Scientist: The target is the Swiss Army Knife 2H phosphoesterase domain-containing protein from Thalassomonas, possibly just one domain of it.

Target sequence: MNQTPKTILPSVLFGCYLLASGHVFALAEQADSGNKTFPVEKAPVLERIKKQQASGLLTPASSKRLSEKSAANVQKTLRVMPEKLTDSSGLVYLGAKVSEADLAPYLAELKQELADDFALFRQNQGKRDHFSFHMTLINPYEYQNLEINPEQLKQPLTVQLLGLGRVSAGKKTTYYVVAQSPDGQFFRQKQLLPPKDFHVTLGFDPQDVYGVSKGVETLLRGAELNQDSKVLTR

Starting minibinder: MSEEIEKEIKKRLAIGNLKGAIIRLFSFYGKKEEAEEFFKLLKKLAEENGIEELSKFESAEELFEGIRNSY

Predicted structure:
Amino acid sequence: MNQTPKTILPSVLFGCYLLASGHVFALAEQADSGNKTFPVEKAPVLERIKKQQASGLLTPASSKRLSEKSAANVQKTLRVMPEKLTDSSGLVYLGAKVSEADLAPYLAELKQELADDFALFRQNQGKRDHFSFHMTLINPYEYQNLEINPEQLKQPLTVQLLGLGRVSAGKKTTYYVVAQSPDGQFFRQKQLLPPKDFHVTLGFDPQDVYGVSKGVETLLRGAELNQDSKVLTR
Amino acid sequence: MSEEIEKEIKKRLAIGNLKGAIIRLFSFYGKKEEAEEFFKLLKKLAEENGIEELSKFESAEELFEGIRNSY
């Protein structure tokens, strides 16, 4: 059931029974600590990933840098355009679209990670996000009460993609590319908003995980680069 | 807290519109004391309407941070 965009106050756009319950439940479950991450689950997904690594890549191309360092996090720099987007419940927010081509190496890594479950995780994200990818700059709740200078939407932002991240809560698991953007933080600072962790959601099952940090500490490989323990499945 | 705002939040919660109530909470962003006062009222009213999703948050700031870093 969609959230109604009509409210007694113009800012009340997230009032749908289904979505309100689902979203608030996810937030309530995830709001213990901003930096908490859950351990890698030893679900059948991980065992199947190991068996299915030979299934190949779904995306057509990878960067030359990636072919040289299969064990390291892929890092890329993008320029993206801030724009108004609409979430699945009809709420307007500010984000930047990211092309599938720019995400190809991360999608390839996700395919290796998820094996037979890759299609399911991808389809769930595609259905939620209108079969596109984005990085959120200002979430719908923050946006409702802001006055954004339209000239800010005309300036591209530089974004660094740092690698594949993951977080789980209960039976939910979500994968994303961890991102950093000093330009994105400055964009937020102009609105008197605190800094946030940036990311680009790639897939989840059954639903995305909210209320938790999705920053550099959640990188499958990057957060453990200087440790001998191996949480990442390679 | 104005009587008008409280009546509106009661109406939104009675029809299960928790998202709309959270949007109203964000109108107090940056106004720490007002946000925490509103959050306490919101939790109480949500509980009275059988909405338990907010019981896990101890403060408005905890809710703000969770949303900020996961969207």
């Amino acid at each position: 059931m969609n959230q109604t965009p009509k409210t007694i106050l113009p800012s009340v756009l997230f009032g749908c029974y289904l979505l309100a319950s689902g979203h608030v439940f996810a937030l309530a479950e995830q709001a213990d600590s901003g930096n908490k991450t859950f351990p890698v689950e030893k679900a059948p997904v991980l065992e199947r990933i190991k068996k299915q690594q030979a299934s190949g890549l779904l995306t057509p191309a990878s960067s030359k840098r990636l072919s040289e360092k299969s064990a390291a996090n892929v890092q890329k720099t993008l320029r993206v355009m801030p724009e108004k987007l609409t979430d699945s419940s009809g709420l307007v927010y500010l984000g930047a679209k990211v092309s599938e081509a720019d995400l190809a190496p991360y999608l390839a890594e996700l395919k290796q990670e998820l094996a037979d479950d890759f299609a399911l995780f991808r389809q769930n994200q595609g259905k939620r996000d209108h079969f596109s990818f984005h990085m959120t700059l200002i979430n719908p709740y923050e946006y409702q009460n802001l006055e954004i200078n339209p000239e800010q939407l005309k300036q591209p932002l530089t974004v660094q993609l740092l690698g594949l991240g993951r977080v789980s809560a209960g039976k939910k698991t979500t994968y994303y590319v961890v991102a950093q953007s000093p330009d994105g933080q400055f964009f937020r600072q102009k609105q008197l908003l605190p800094p946030k962790d940036f990311h680009v959601t790639l897939g989840f099952d059954p639903q995305d995980v909210y209320g938790v940090s999705k920053g550099v500490e959640t990188l499958l490989r990057g957060a453990e680069l200087n440790q001998d323990s191996k949480v990442l499945t390679r | 807290m104005s009587e008008e705002i409280e009546k509106e939040i009661k109406k939104r919660l009675a029809i299960g519109n928790l998202k709309g109530a959270i949007i109203r909470l964000f109108s107090f962003y940056g106004k720490k004391e007002e946000a925490e006062e509103f959050f306490k009222l919101l939790k109480k009213l949500a509980e009275e309407n059988g909405i338990e999703e907010l019981s896990k948050f101890e403060s408005a700031e905890e809710l703000f941070e969770g949303i900020r870093n996961s969207y």

Colleague: All structures and outcomes here are model predictions, untested by experiment.

Scientist: Would you expect the binder substitution Asn49Glu to loosen its hold on the target?

Colleague: No, the predicted hold is about the same. The binder shifts, but neither residue at this helix 3 position makes steady target contact. The starting design remains our reference, the best so far.

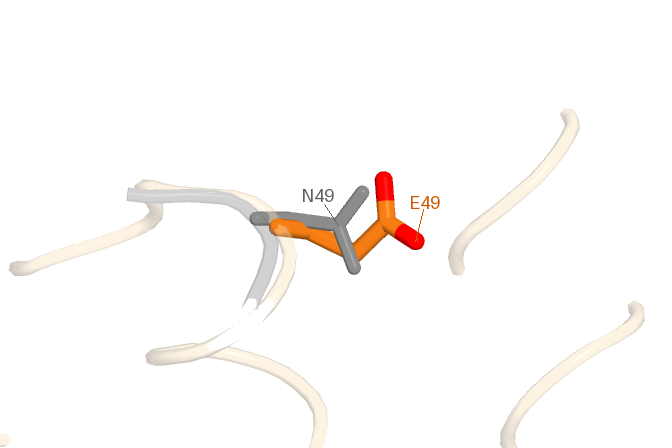
Asn49Glu, with no target residue near enough to draw; close-ups show old side chains in gray, new ones in orange and target residues in blue. These views use one predicted model apiece and draw its polar contacts as dashes; the description keeps to bonds found in a majority of the models.

Scientist: Briefly, what does Lys19Leu do to binding?

Colleague: It greatly impairs predicted binding. Lys19, in helix 2, lies against the target's Phe14, Leu91 and Tyr141, forms a salt bridge with Asp87 and hydrogen-bonds to Ser89. Leucine cannot make those polar links, which may be why the model finds no reliable placement.

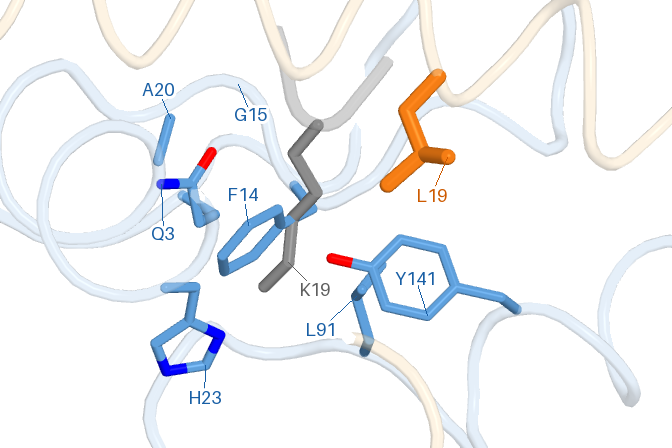
Lys19Leu laid onto the reference pose, with target residues including Phe14, Leu91 and Tyr141.

Scientist: What's the effect of Lys19Arg with Asn69Gln?

Colleague: Negative, in the prediction. Arg19 keeps the links to the target's Asp87 and Ser89, trading Phe14 for His23 as the binder moves. Gln69, in helix 4, keeps asparagine's hydrogen bond to the target's Asp197 backbone and adds contact with Lys196. These contacts don't explain the decline, and either substitution could be responsible.

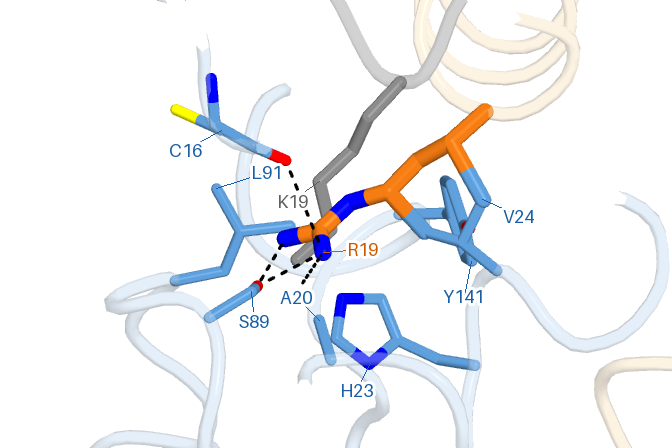
Lys19Arg with target residues including His23, Ser89, Leu91 and Tyr141.

Scientist: Would Lys19Val with Asn69Phe tighten or loosen the grip?

Colleague: Loosen it sharply, the model says. Neither side chain can make its predecessor's polar bonds, to the target's Asp87 and Ser89 or to Asp197. No dependable complex emerges, and the blame can't be divided.

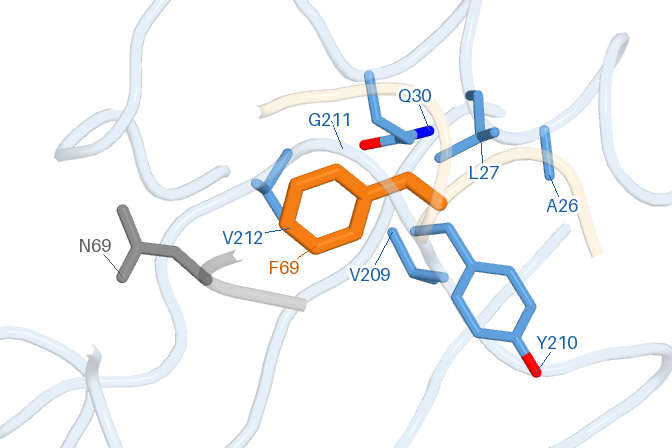
Asn69Phe laid onto the reference pose, with target residues including Tyr210, Gly211 and Val212.

Scientist: Does Ile23Ser weaken or strengthen binding?

Colleague: Neither; predicted binding is steady. Ile23, in helix 2, rests against the target's Tyr141 and Gln144, with a backbone hydrogen bond to Asn145. In a shifted pose, serine still meets Tyr141 and hydrogen-bonds to Gln144, perhaps offsetting the lost hydrophobic surface. The reference stays.

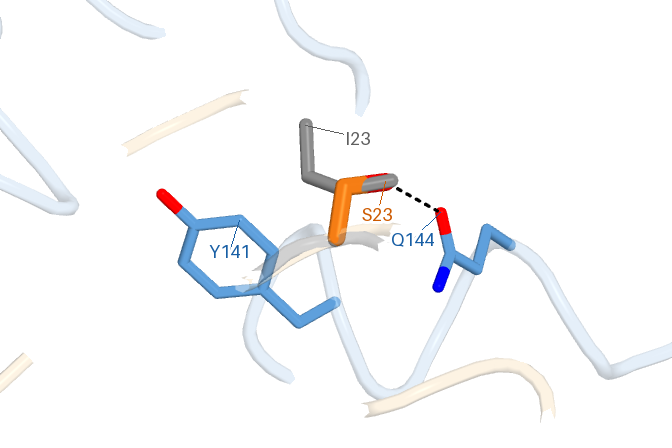
Ile23Ser with target Tyr141 and Gln144, the old binder laid onto the new pose.

Scientist: True or false: with Glu53Asp, the binder no longer binds as well as the reference.

Colleague: False; it is expected to bind about as well. Glu53, in a loop, touches the target's Phe25. After a shift, the shorter aspartate only grazes Val12 through Gly15. Neither acid has a charged partner, which may explain the indifference.

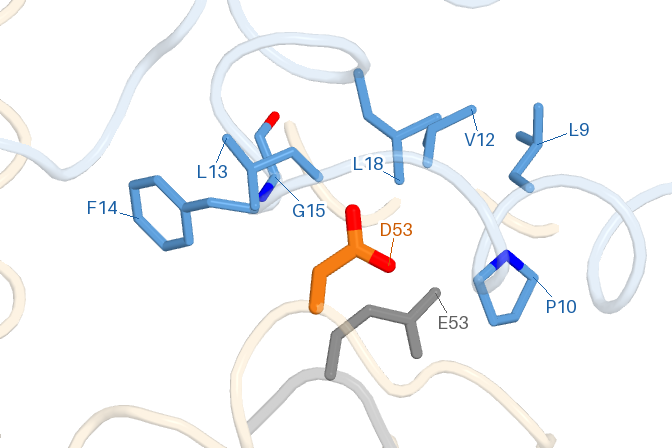
Glu53Asp with target residues including Val12, Leu13, Phe14 and Gly15.

Scientist: Would you expect Tyr29Leu with Gly30Ser to loosen the hold?

Colleague: No, the predicted hold tightens. In this loop, Tyr29 lies against the target's Leu193 and Pro194, whereas leucine just brushes Leu193. Position 30 has no steady contact either way. The binder repositions, but the contacts don't explain the gain. Both substitutions enter the new reference.

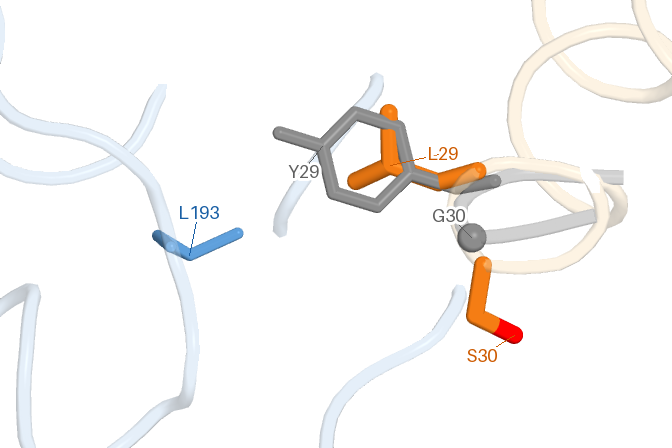
Tyr29Leu and Gly30Ser with target Leu193, the old binder laid onto the new pose.

Scientist: Briefly, how does Glu53Asp affect binding on this background?

Colleague: It has essentially no predicted effect. Glu53 now lacks a steady partner. Aspartate reaches the target's Gly22 in a shifted pose, apparently to little benefit, so glutamate stays.

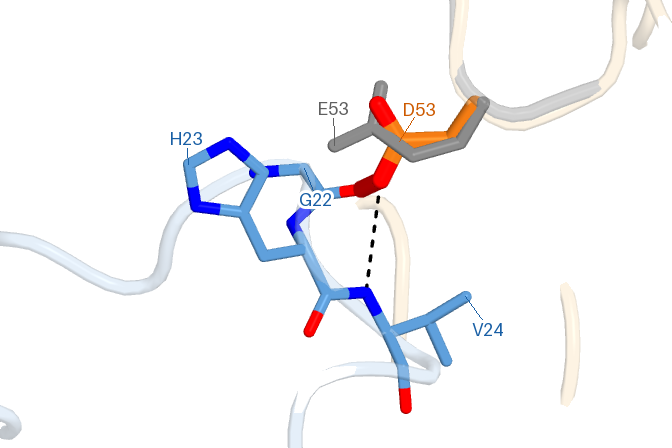
Glu53Asp with target Gly22, His23 and Val24, the old binder laid onto the new pose.

Scientist: What's the effect of Leu18Arg with Tyr71Met?

Colleague: Negative, and strongly so in the model. Leu18, in helix 2, has no steady target contact. Tyr71, the binder's last residue, nestles against the target's Asn139, Pro140, Tyr141 and Tyr210, with a backbone hydrogen bond to Lys196. The variant has no trustworthy placement. Losing the broad ring is a plausible cause, though Arg18 could also matter.

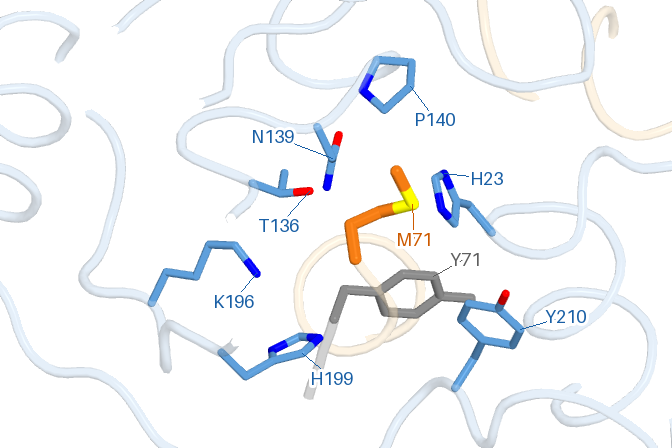
Tyr71Met with target residues including Asn139, Pro140, Lys196 and Tyr210.

Scientist: Would Lys19Leu with Tyr71Ile tighten or loosen the grip?

Colleague: The computed grip is far looser. In this reference Lys19 touches only the target's Tyr141, so a lost salt bridge can't be the explanation. Isoleucine also removes the ring beside the target's Asn139 and Pro140. The model cannot place the binder convincingly, and either substitution might suffice.

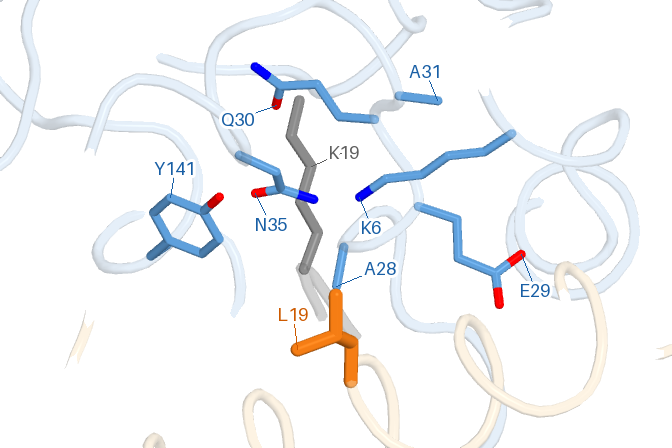
Lys19Leu laid onto the reference pose, with target residues including Ala28, Glu29 and Tyr141.

Scientist: Does Lys19Pro with Lys56Phe weaken or strengthen binding?

Colleague: It greatly weakens predicted binding. Proline may distort helix 2 where it meets the target's Tyr141. Phenylalanine cannot make the hydrogen bond from loop residue Lys56 to the target's Tyr210 backbone. With no credible complex, both reasons remain inferences.

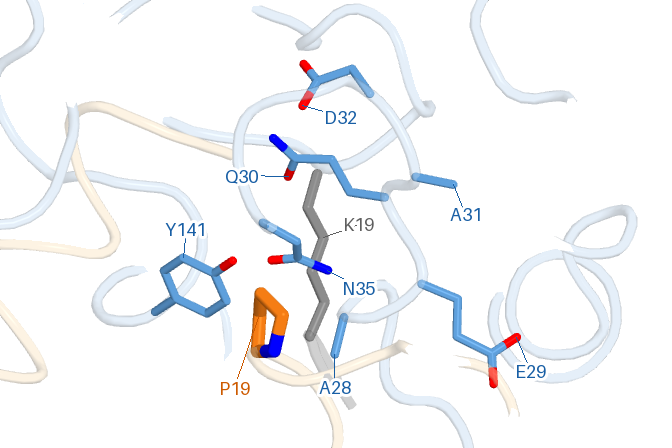
Lys19Pro laid onto the reference pose, with target residues including Ala28, Glu29 and Tyr141.

Scientist: True or false: with Gly66Ala, the binder no longer binds as well as the reference.

Colleague: False; it is predicted to bind better. Gly66, in helix 4, skims the target's Gly211 and Val212, and alanine only skims Val40, Glu41 and Gly211. Alanine favors helices, so it may steady this one. As the pose changes, the binder's Glu62 gains a salt bridge with the target's Lys42, and Asn69 trades Asp197 for Gly211 and Val212. The binder's Arg68 loses its bond to Pro195 but also stops pressing against the target's like-charged Arg188. This becomes the reference.

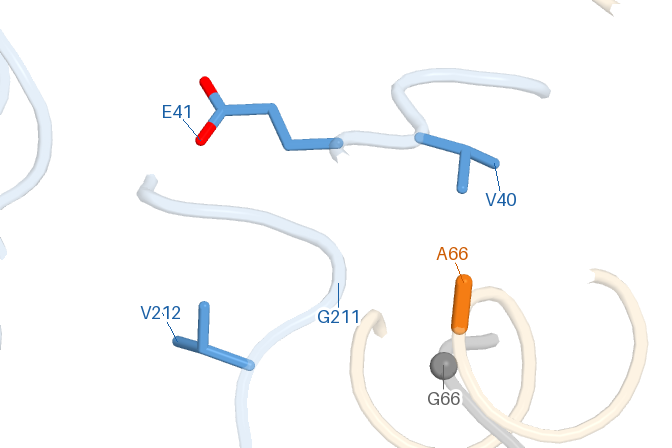
Gly66Ala with target Val40, Glu41, Gly211 and Val212.

Scientist: Would you expect Glu58Ile with Tyr71Arg to loosen the hold?

Colleague: Yes, the modelled hold loosens drastically. Glu58, in a loop, only brushes the target's Lys42. Tyr71 fits against Thr136, Asn139, Pro140 and Tyr141, with a backbone hydrogen bond to Thr136. A flexible cation may suit that site poorly, but the variant has no reliable pose and arginine's role isn't isolated.

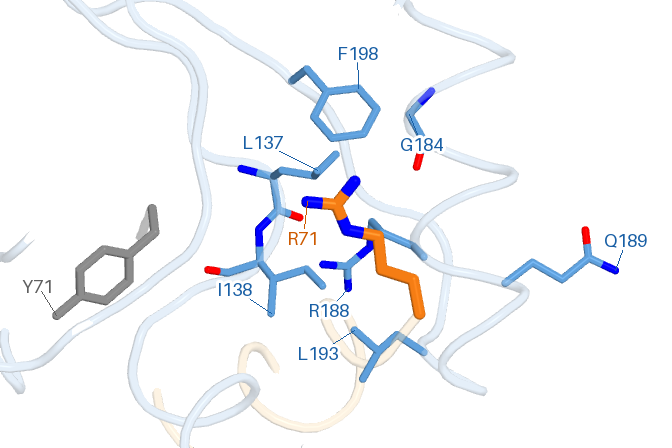
Tyr71Arg laid onto the reference pose, with target residues including Leu137, Ile138, Arg188 and Phe198.

Scientist: Briefly, what do Arg12Tyr and Glu53Ile do to binding?

Colleague: They improve it, by prediction. Position 12, in helix 1, has no steady target contact either way. Glu53 touches the target's Phe38, while isoleucine settles against Val24, Phe25 and Ala28, a nonpolar patch suited to its side chain. In the shifted pose, the binder's Ala66 meets the target's Leu27, and Ser70 and Tyr71 reach His23, although the Glu62 salt bridge goes. Hydrophobic burial is a plausible reason, but Tyr12 may contribute. Both enter the reference.

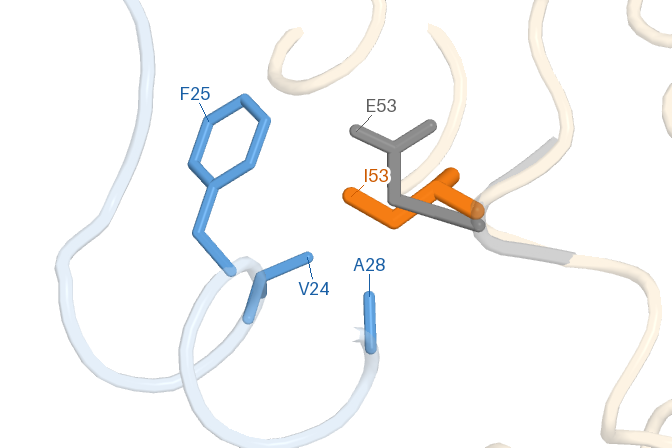
Glu53Ile with target Val24, Phe25 and Ala28, the old binder laid onto the new pose.

Scientist: What's the effect of Ala66Ile with Asn69Gln?

Colleague: Negative, as computed. Ile66 keeps alanine's contact with the target's Leu27 and adds Gly211. Gln69 keeps Gly211 and Val212 and adds Ser213, while the binder's Lys56 gains a salt bridge with the target's Asp32. The contacts don't explain the loss, though bulkier side chains might strain helix 4's fit.

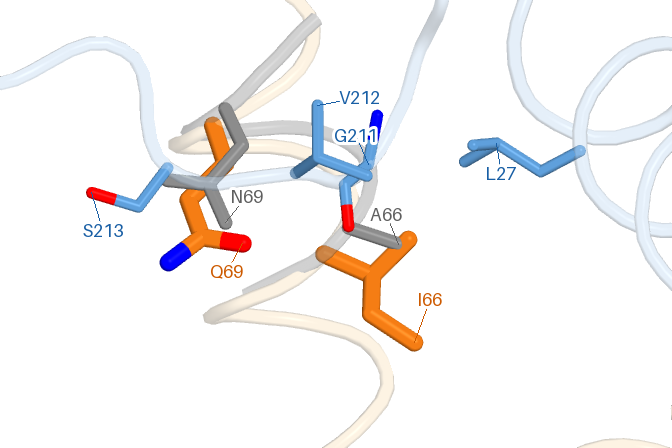
Ala66Ile and Asn69Gln with target Leu27, Gly211, Val212 and Ser213.

Scientist: Would Leu29Arg with Ala66Gly tighten or loosen the grip?

Colleague: Loosen it greatly, in the prediction. Leu29 grazes the target's Glu142, Leu193 and Pro194; arginine grazes Leu146, Gln191 and Leu193. Glycine gives up the target's Leu27, and helix 4 returns to older contacts: Arg68 meets Arg188 and Pro195, while Asn69 leaves Gly211 and Val212 for Asp197. Ser70 loses its bond to the target's His23. That reversal fits alanine's earlier benefit, although Arg29 may share the blame.

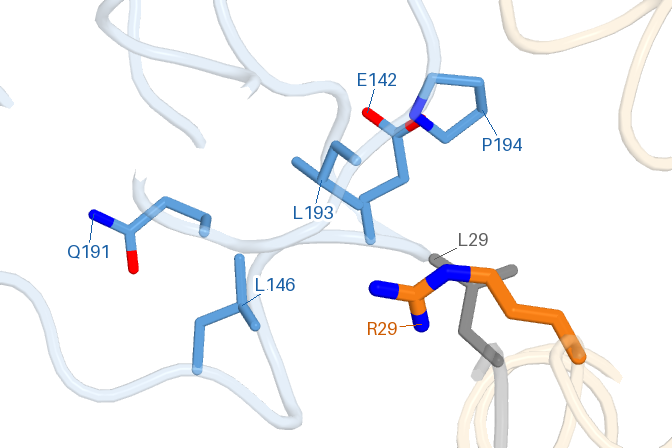
Leu29Arg with target Glu142, Leu146, Gln191, Leu193 and Pro194.

Scientist: Which design comes out best overall?

Colleague: The one carrying Arg12Tyr, Tyr29Leu, Gly30Ser, Glu53Ile and Gly66Ala. It is predicted to bind far better than the start, with a confidently modelled interface.

Final sequence: MSEEIEKEIKKYLAIGNLKGAIIRLFSFLSKKEEAEEFFKLLKKLAEENGIEILSKFESAEELFEAIRNSY

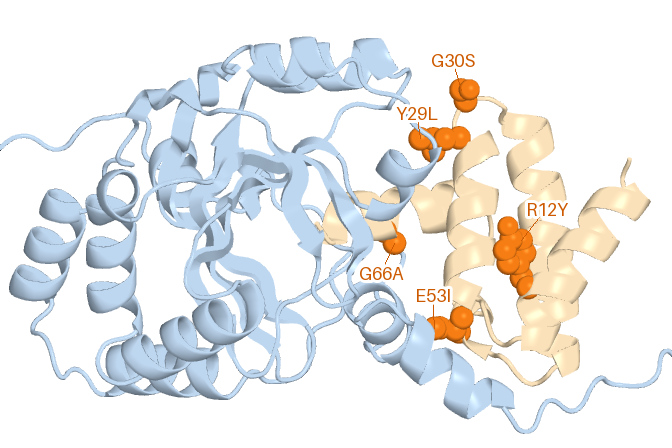
The final complex, with the target pale blue, the binder pale orange and side chains that differ from the start as orange spheres.

Scientist: So what does this target want from a binder?

Colleague: The predictions favor surrounding the target's Tyr141 with the binder's Lys19, Ile22, Ile23, Phe26 and Ile67. That surface is mostly hydrophobic, though position 23 tolerates serine. Lysine looks best at 19, where it also hydrogen-bonds to the target's Ser89. At 71 they favor tyrosine, whose ring meets the target's His23, Thr136, Asn139 and Pro140 and which hydrogen-bonds to Asp87, although it was only ever replaced alongside another substitution.

They also favor a hydrophobic residue at 53, facing the target's Val24, Phe25 and Ala28, with Lys56 bonding to the nearby target backbone. In helix 4, they prefer alanine at 66 against the target's Leu27, and compact polar Asn69 and Ser70 beside Gly211.

They argue against replacing Lys19 or Tyr71 and against glycine at 66. Less certainly, since the evidence comes from paired substitutions, they discourage larger residues at 66 and 69 and arginine at 29.